# Minibinder design against a Chloroflexota hydrogenase maturation protease

The starting design is a 66-residue helical minibinder that rests its first two helices on a hydrogenase maturation protease from Chloroflexota. All structures and binding effects described here are computed predictions, not measurements.

Target sequence: MCETLIIGIGNPIRGDDALGWASVEALNAHDLPPYTRTLCVQQLTMDLVEEVAAAQRVFFIDARAAEPPGALHVEHITPDTCLETHLTHFFDPRTLLAAVQALYGHHPPATLFSINTTAFAYGAPISPPVQRALPELLCRVRHALRSKTPQEAQSGH

Starting design: MSRRERRRIRKIKRVLKRILEKLLSDPSFEKIAYQLMPKLFKQHPKDPVFFRLFSKVREIFRRVKK

A model of the two together, with the target as the first chain:
């Protein structure tokens, strides 16, 4: 039984694209609440649909290719079922949620934690603006972990 | 083949089975499936496992619709 599933996304050898994996590593260095699972993936894939469907909530952590570098985003996300998905050539968290909703009739509440960056060079370390933002990202994730899941709120009062 | 890869393949097969079950039980799912299948399998170009399985699902989908 998984209360919270945390998915770090990105390519760990592509500069700031390592953000998701680095965040999960930092979270695992401390005690996580019971029934918390973490995963690191280079990209979201179909085999995650079942695991996401089974979780009570899901946190995604990813770099965001945007200006200004270092800006932190915490976004509650929902499925994207728009047919215009052919304009997007990658599989993202909103599309994964759409697959879960379509196949299971429901999806868990999901939050996307991200930091803006433009630094994706192979072999580069995480850039200074992203390094400076990382502690706040982790704080926001840990704070969100302390909040009750929707199922706990309904049954545990 | 590693234990991790075998486990991943089993998960993929379960998802594909559920796609088939939905196609058979819910006529409206067909449109949703067409919207999602390209994105579900728009994976890294070097992942032939997903390509082969997606092709099999598409073949089954055609047989069910006939």
């Amino acid at each position: 039984m998984c209360e919270t599933l945390i998915i770090g996304i990105g390519n760990p050898i592509r500069g700031d694209d390592a953000l998701g994996w680095a965040s999960v590593e930092a979270l695992n260095a401390h005690d996580l609440p019971p029934y918390t699972r973490t995963l690191c993936v280079q990209q979201l894939t179909m085999d995650l649909v079942e695991e996401v469907a089974a979780a009570q909530r899901v946190f995604f952590i990813d770099a965001r290719a945007a200006e200004p570098p270092g800006a932190l985003h915490v976004e509650h996300i929902t499925p994207d079922t728009c047919l215009e998905t052919h304009l997007t050539h990658f599989f993202d968290p909103r599309t994964l949620l759409a697959a879960v909703q379509a196949l299971y009739g429901h999806h868990p509440p999901a939050t996307l934690f991200s930091i803006n960056t433009t630094a994706f060079a192979y072999g580069a370390p995480i850039s200074p603006p992203v390094q400076r933002a990382l502690p706040e990202l982790l704080c926001r994730v840990r704070h969100a972990l302390r909040s009750k899941t929707p199922q706990e709120a309904q049954s545990g009062h | 083949m590693s234990r991790r890869e075998r486990r991943r393949i089993r998960k993929i097969k379960r998802v594909l089975k559920r796609i088939l079950e939905k196609l058979l039980s819910d006529p409206s799912f067909e449109k949703i499936a067409y919207q999602l299948m390209p994105k579900l399998f728009k994976q890294h170009p070097k992942d032939p496992v997903f390509f082969r399985l997606f092709s099999k699902v598409r073949e089954i989908f055609r047989r069910v619709k006939k």

Binder helix 1 runs past the target's acidic D47, E50 and E51, then reaches L103 and Y104. Helix 2 covers a largely nonpolar surface that includes the target's M46, F91, A99 and A102, along with nearby loops. Each candidate adds substitutions to the binder and is compared with the baseline, the best design up to that point.

## The contact faces of helices 1 and 2

The first candidate is F41I/Q43Y, at the end of helix 2, where F41 touches the target's M46 and Q43 lies against its T45. It ranks lower than the starting design. No reliable placement on the target emerges, so the new contacts are unknown. Isoleucine may offer the methionine too little surface, or tyrosine may crowd the loop.

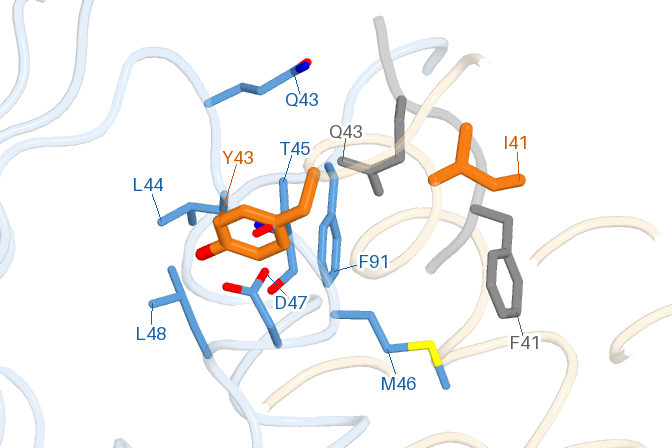
F41I/Q43Y overlaid on the starting pose near target T45, M46 and F91, with old side chains in gray, new ones in orange and target residues in blue. The close-ups each come from a single predicted structure, whose polar contacts are dashed; the description keeps to bonds found in a majority of the models.

R18S/F29V changes the binder's contacts around target L103. R18 hydrogen-bonds to that residue's backbone and leans on L103 and Y104, while F29 covers A102 and L103. The modelled interface deteriorates, and the binder's position becomes uncertain. Both replacements are much smaller and probably cannot span the same gaps.

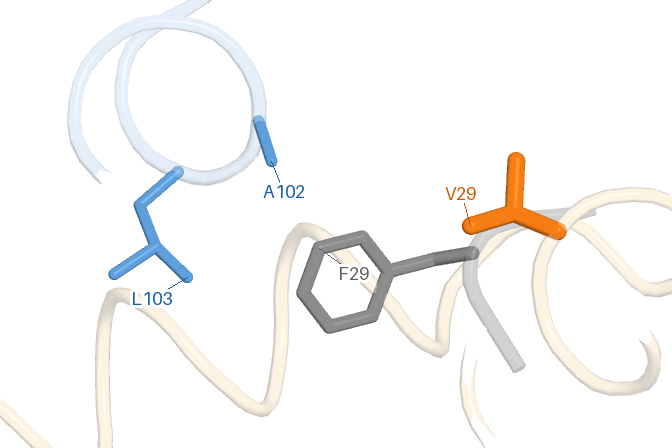
F29V overlaid on the starting pose beside target A102 and L103.

R8F/K11Q/L36N involves both helices. R8 and K11 touch the target's D47 and form salt bridges with D47 and E51 respectively, and L36 sits against its A98 and A99. This candidate ranks lower, with no dependable pose. It removes positive charge facing an acidic patch and puts an amide against nonpolar surface, either of which could be costly.

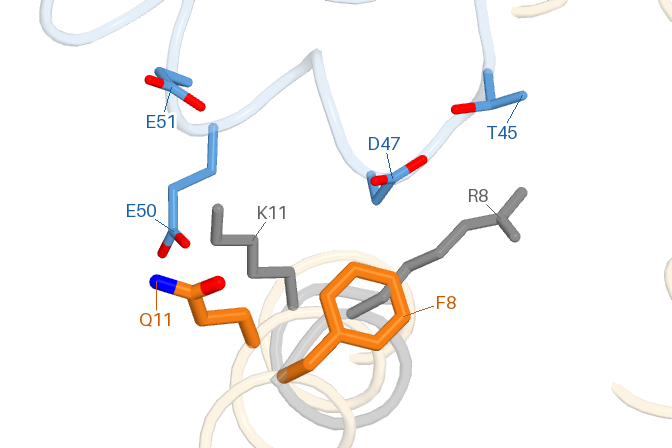
R8F and K11Q overlaid on the starting pose near target D47, E50 and E51.

In R4A/K39I/L40Q, the original R4 has no steady contact, K39 touches the target's T95, and L40 meets its F91 and A99. The result is a lower rank and an unresolved placement. Glutamine seems a poor match for the hydrophobic surroundings of position 40, though the substitutions cannot be separated here.

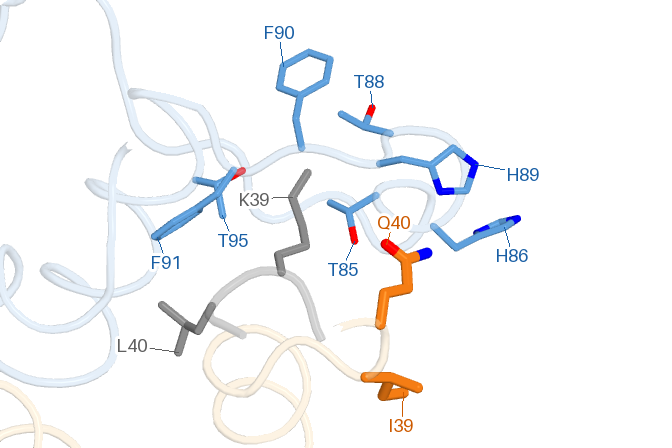
K39I and L40Q overlaid on the starting pose near target F90, F91 and T95.

F29M/Q35Y replaces the ring lying on the target's A102 and L103 and the glutamine touching its L83. Here the modelled interface deteriorates, leaving no trustworthy arrangement of the two chains. Flexible methionine may be an inadequate substitute for a flat ring, or tyrosine may fit badly beside the loop.

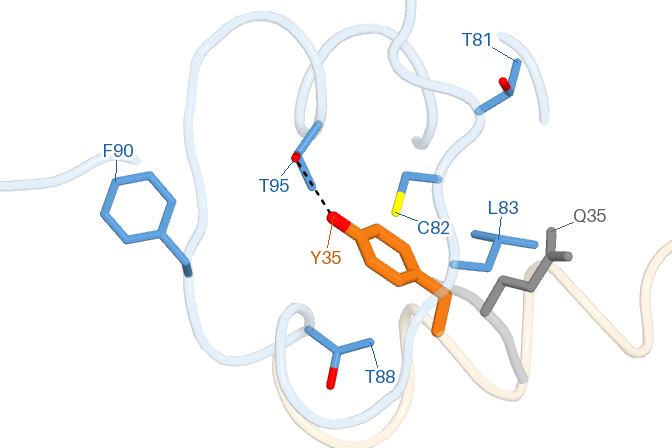
Q35Y near target C82, L83 and T88.

R14Y/R18K alters two arginines on helix 1. R14 forms a salt bridge with the target's E50, and R18 touches L103 and Y104 and bonds to the L103 backbone. The candidate ranks below the baseline and has no well-defined pose. Tyrosine cannot make the salt bridge, and lysine, although still positive, lacks arginine's broad, flat hydrogen-bonding group.

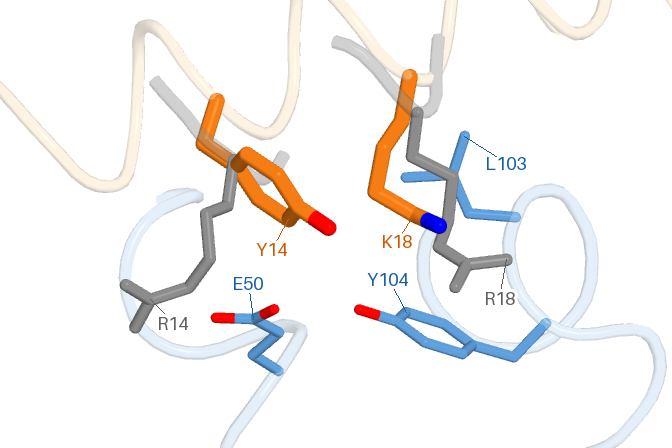
R18K and R14Y beside target E50, L103 and Y104.

R8E/L36D/K42S changes the arginine paired with the target's D47, the leucine against A98 and A99, and the lysine touching H89. It ranks lower, and the binder cannot be placed with confidence. Likely liabilities are a negative charge facing D47 and another against nonpolar surface. The starting design remains the baseline.

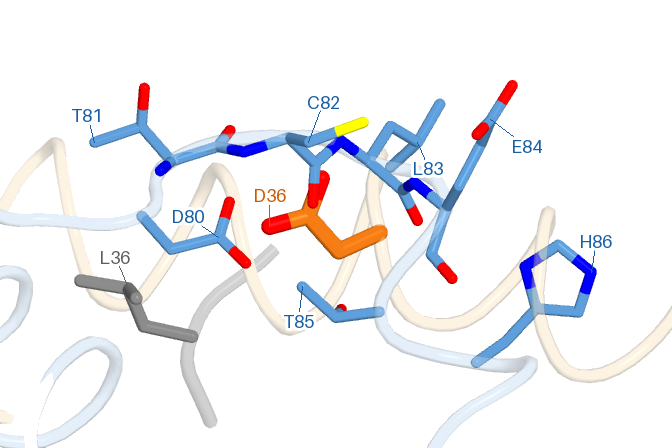
L36D overlaid on the starting pose near target L83, E84 and T85.

## The acidic patch and the loop around F91

K11A/K42R replaces two lysines. K11 touches the target's D47 and pairs with E51, while K42 touches its H89. The modelled interface improves, and this candidate becomes the baseline. A11 still touches D47, and R42 now lies against F90. The E51 salt bridge therefore appears dispensable. Alanine's helix-forming tendency or arginine's fit against an aromatic ring could explain the gain.

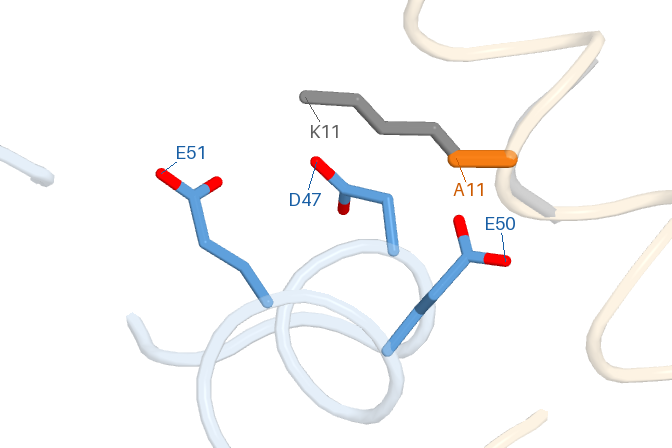
K11A beside target D47, E50 and E51.

L24R/K39I/V64I includes one interface position, K39, which in this baseline touches the target's F91 and T95. L24 in helix 1 and V64 in helix 3 make no steady contact. The candidate ranks higher and is carried forward.

I39 now nestles against the target's M46 and F91, while R24 and I64 stay clear of the interface. The pose also shifts: binder K22, I32 and Q35 pick up target L103, A102 and L83 respectively, while R8 leaves T45, and V15 and L16 leave M46. A branched hydrocarbon plausibly suits M46 and F91 better than lysine does. K39I also appeared in the lower-ranked R4A/K39I/L40Q, which casts suspicion on L40Q, although the backgrounds differ.

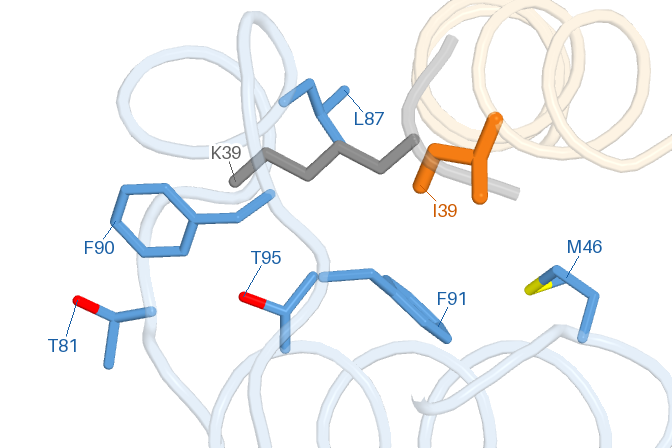
K39I near target M46, F91 and T95.

I12K/Q35Y/R42S changes I12, which rests on the target's D47, Q35, which touches L83, and R42, which now only grazes T88. The modelled interface deteriorates sharply. K12 still touches D47, Y35 spreads across L83, E84 and L87, and S42 has no steady partner. Elsewhere, binder F29 gains target L103 as K22 and L36 lose it, and Q43 loses a hydrogen bond to the M46 backbone. Those losses may outweigh the tyrosine's wider reach.

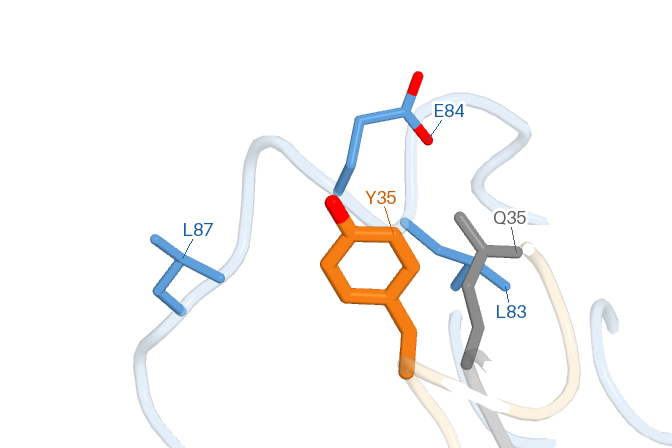
Q35Y against target L83, E84 and L87.

R8L/I12Y/R42Y replaces R8 and I12, both against the target's D47, and R42, which brushes T88. It ranks lower. Each new side chain keeps its predecessor's partner, and binder K22 loses target L103. The contacts explain little, though leucine gives up the charge that complements D47.

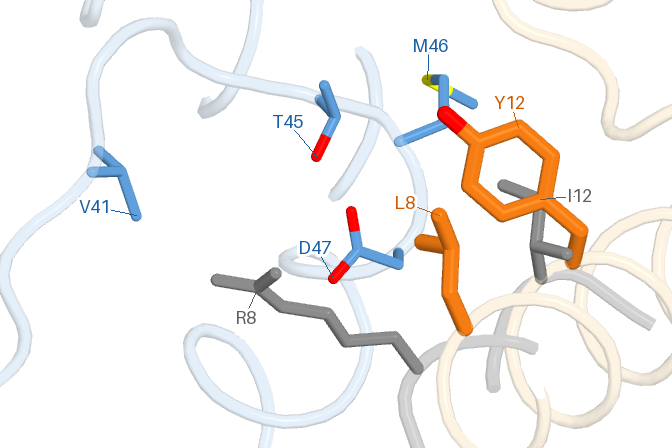
I12Y and R8L near target T45, M46 and D47.

## Positions bordering the interface

P38D/H44F/L53V changes P38 and H44 in helix 2 and L53 in helix 3, none of which has a steady target contact. The modelled interface improves, making this the new baseline. F44 reaches the target's T45, while D38 and V53 remain without partners. Binder F29 gains target L103 and L36 gains M46, as K22 and I32 lose L103 and A102. The phenyl ring may usefully extend the contact surface, and removing a proline may regularize helix 2, but neither change is tested alone.

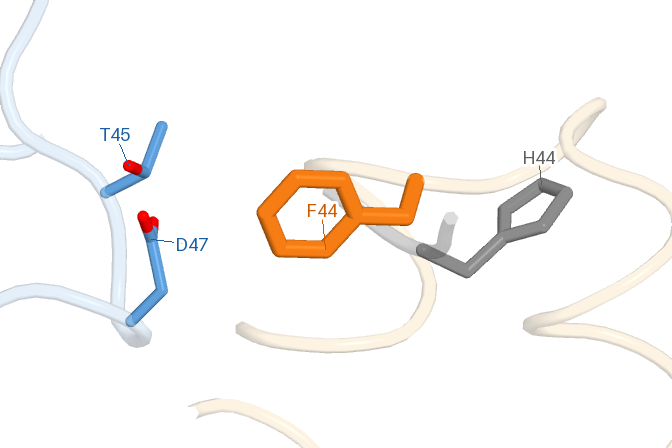
H44F beside target T45 and D47.

R10G/P45A alters R10 in helix 1 and P45 in the loop after helix 2, neither in steady contact with the target. This candidate ranks higher and takes over as the baseline. The new residues make no steady contacts either, but binder F44 now also touches target D47. Alanine may free the loop so that the neighbouring ring can settle. Glycine usually destabilizes helices, and its role here is unclear.

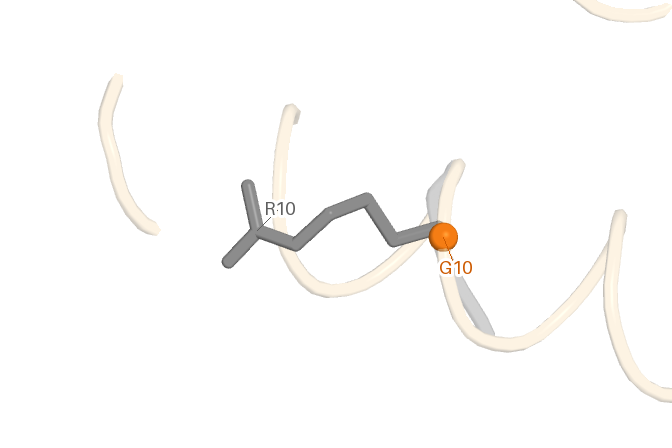
R10G, with no target residue close enough to be drawn.

## The surface around M46 and D47

Q35Y/L36F changes adjacent residues of helix 2. Q35 touches the target's L83 and E84, and L36 sits among M46, L83, A99 and L103. The candidate ranks lower. Y35 touches L83 and H86, and F36 adds A102 to the leucine's partners. Binder K31 gains target E84, while A11 loses D47. The larger rings may nudge the binder out of position, so broader contact need not mean a better fit.

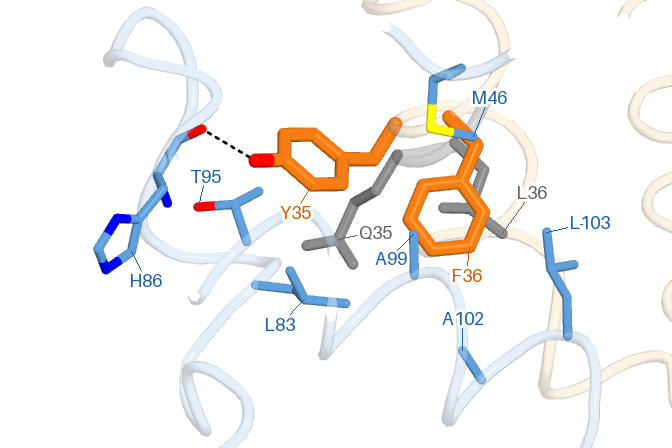
L36F and Q35Y among target M46, L83, H86, A99, A102 and L103.

In R8E/L40F, the original R8 hydrogen-bonds to the target's T45 and forms a salt bridge with D47, and L40 lies against M46. The modelled interface deteriorates greatly. E8 only skims D47, F40 stays on M46, and binder A11 loses D47. Repulsion between the carboxylates is a likely cause, though the bulk of F40 may contribute.

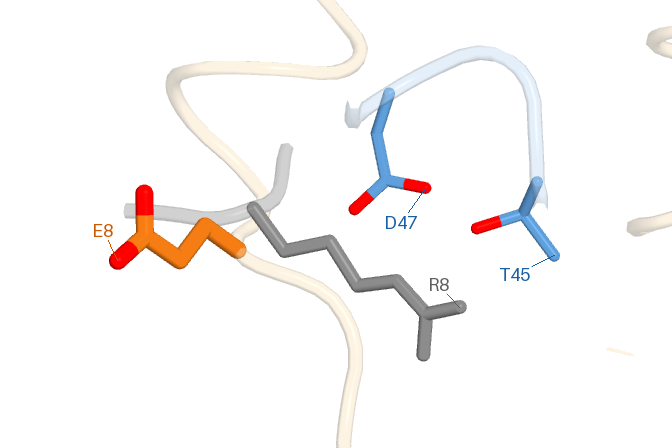
R8E beside target T45 and D47.

I12Q/L40N/Q43G replaces I12 against the target's D47, L40 against M46, and Q43, which touches T45 and hydrogen-bonds to the M46 backbone. It ranks far lower. Q12 and N40 keep the same partners, but G43 has no steady contact, and binder L36 loses target L83. Glycine has no side chain to make the hydrogen bond, and asparagine is probably too polar for the methionine.

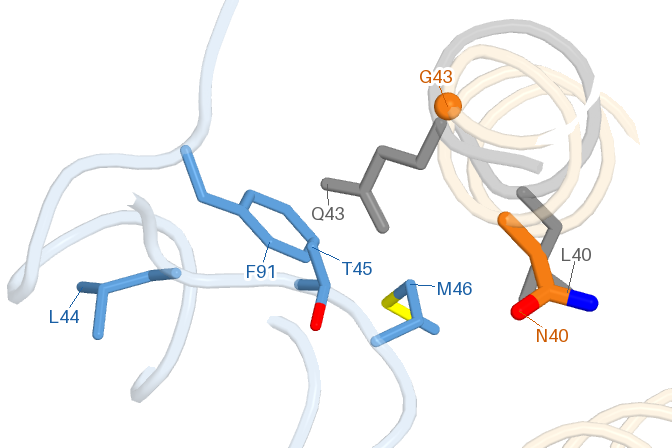
Q43G and L40N near target T45, M46 and F91.

R14Y/R18N/Q43D alters the salt bridge to the target's E50, the arginine bonded to the L103 backbone, and the glutamine bonded to the M46 backbone. The rank falls steeply, and no credible pose remains. Tyrosine lacks the charge, asparagine probably lacks the reach, and aspartate may be repelled by the nearby D47.

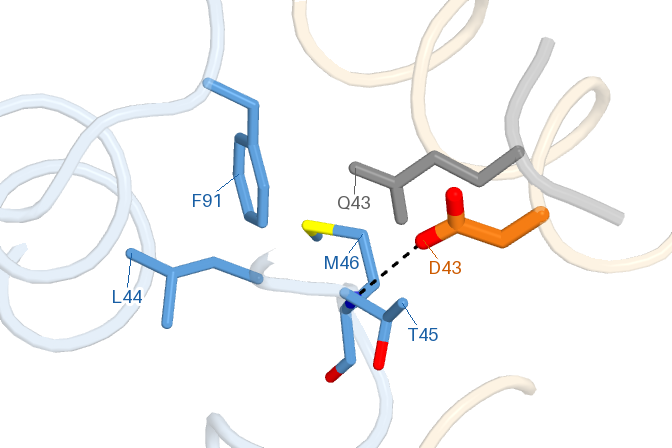
Q43D near target L44, T45 and M46.

I12L/I19Q/R42H changes I12, on the target's D47, along with I19 and R42, which lightly brush L103 and T85 respectively. The modelled interface deteriorates severely, and the placement becomes unreliable. Such modest contacts do not explain so large a drop. One possibility is that the isoleucines also help hold the binder's own helices together.

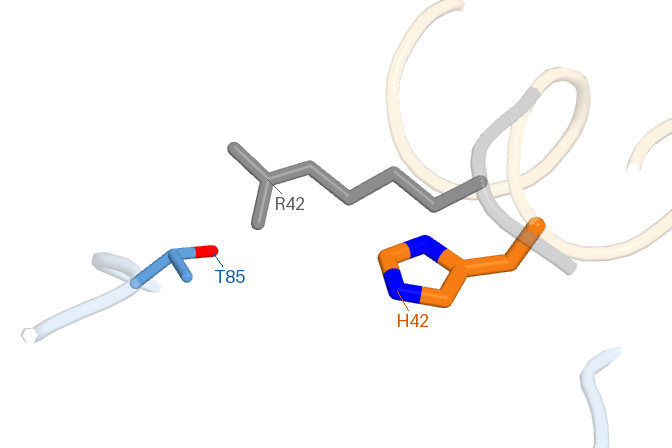
R42H overlaid on the baseline pose beside target T85.

I12R/R42I/Q43L replaces I12 against the target's D47, R42 at the fringe of T85, and Q43, which touches T45 and bonds to the M46 backbone. This candidate ranks far below the baseline, without a dependable pose. Leucine cannot supply the side-chain hydrogen bond, and any attraction between R12 and D47 appears insufficient to compensate.

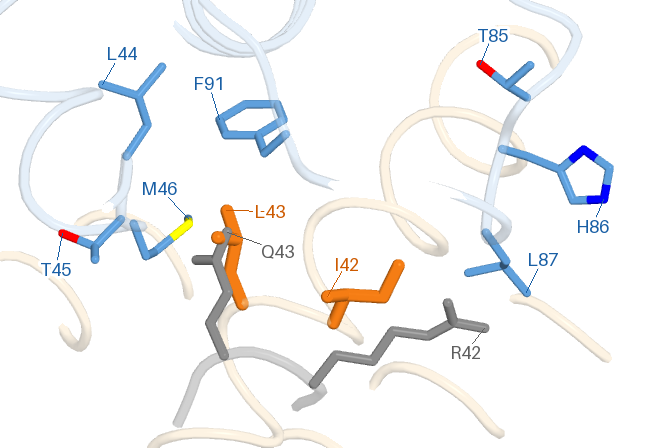
Q43L and R42I near target T45, M46, T85 and F91.

## The best design and what the target favors

The best design is the baseline reached with R10G/P45A, which also carries K11A/K42R, L24R/K39I/V64I and P38D/H44F/L53V. It ranks far higher than the starting design, and its interface is predicted with confidence.

Best design: MSRRERRRIGAIKRVLKRILEKLRSDPSFEKIAYQLMDILFRQFAKDPVFFRVFSKVREIFRRIKK

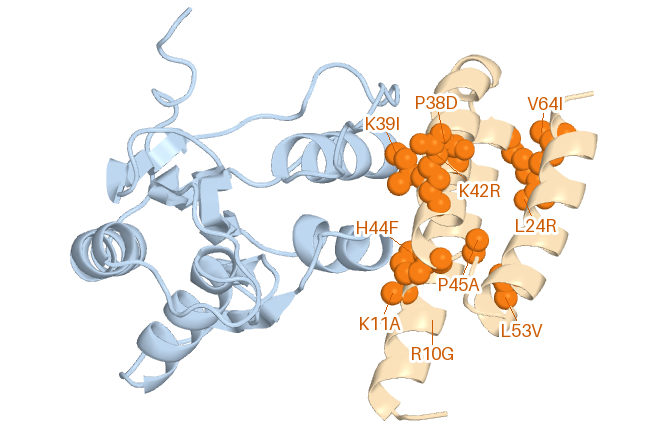
The whole final complex, with the target in pale blue, the binder in pale orange and side chains that differ from the start as orange spheres.

The predictions favor a hydrophobic centre surrounded by specific polar contacts. Because substitutions are always tested in groups, the preferences at individual positions are inferences.

At the centre, the target's M46 appears to suit medium-sized aliphatic side chains: binder L36, I39 and L40. L36 also reaches target L83, A99 and L103, and I39 reaches F91. Phenylalanine fits at the edges, with binder F29 on target A102 and F44 on T45 and D47.

Around this centre, the predictions favor arginines at binder positions 8 and 14 to pair with target D47 and E50, and at 18 to bond with the L103 backbone. Binder Q43 bonds to the M46 backbone, while Q35 and K31 meet the loop at L83 and E84, the lysine through a salt bridge. Beside D47, alanine suffices at binder position 11, and isoleucine is preferred at 12, where even positively charged replacements appear only in lower-ranked candidates.

The predictions argue against negative charge facing D47, polar or aromatic residues at binder positions 36 and 40, tyrosine at 35, and replacing R18 or Q43. Positions bordering the interface are worth exploring, since both proline replacements belong to candidates whose modelled interface improves.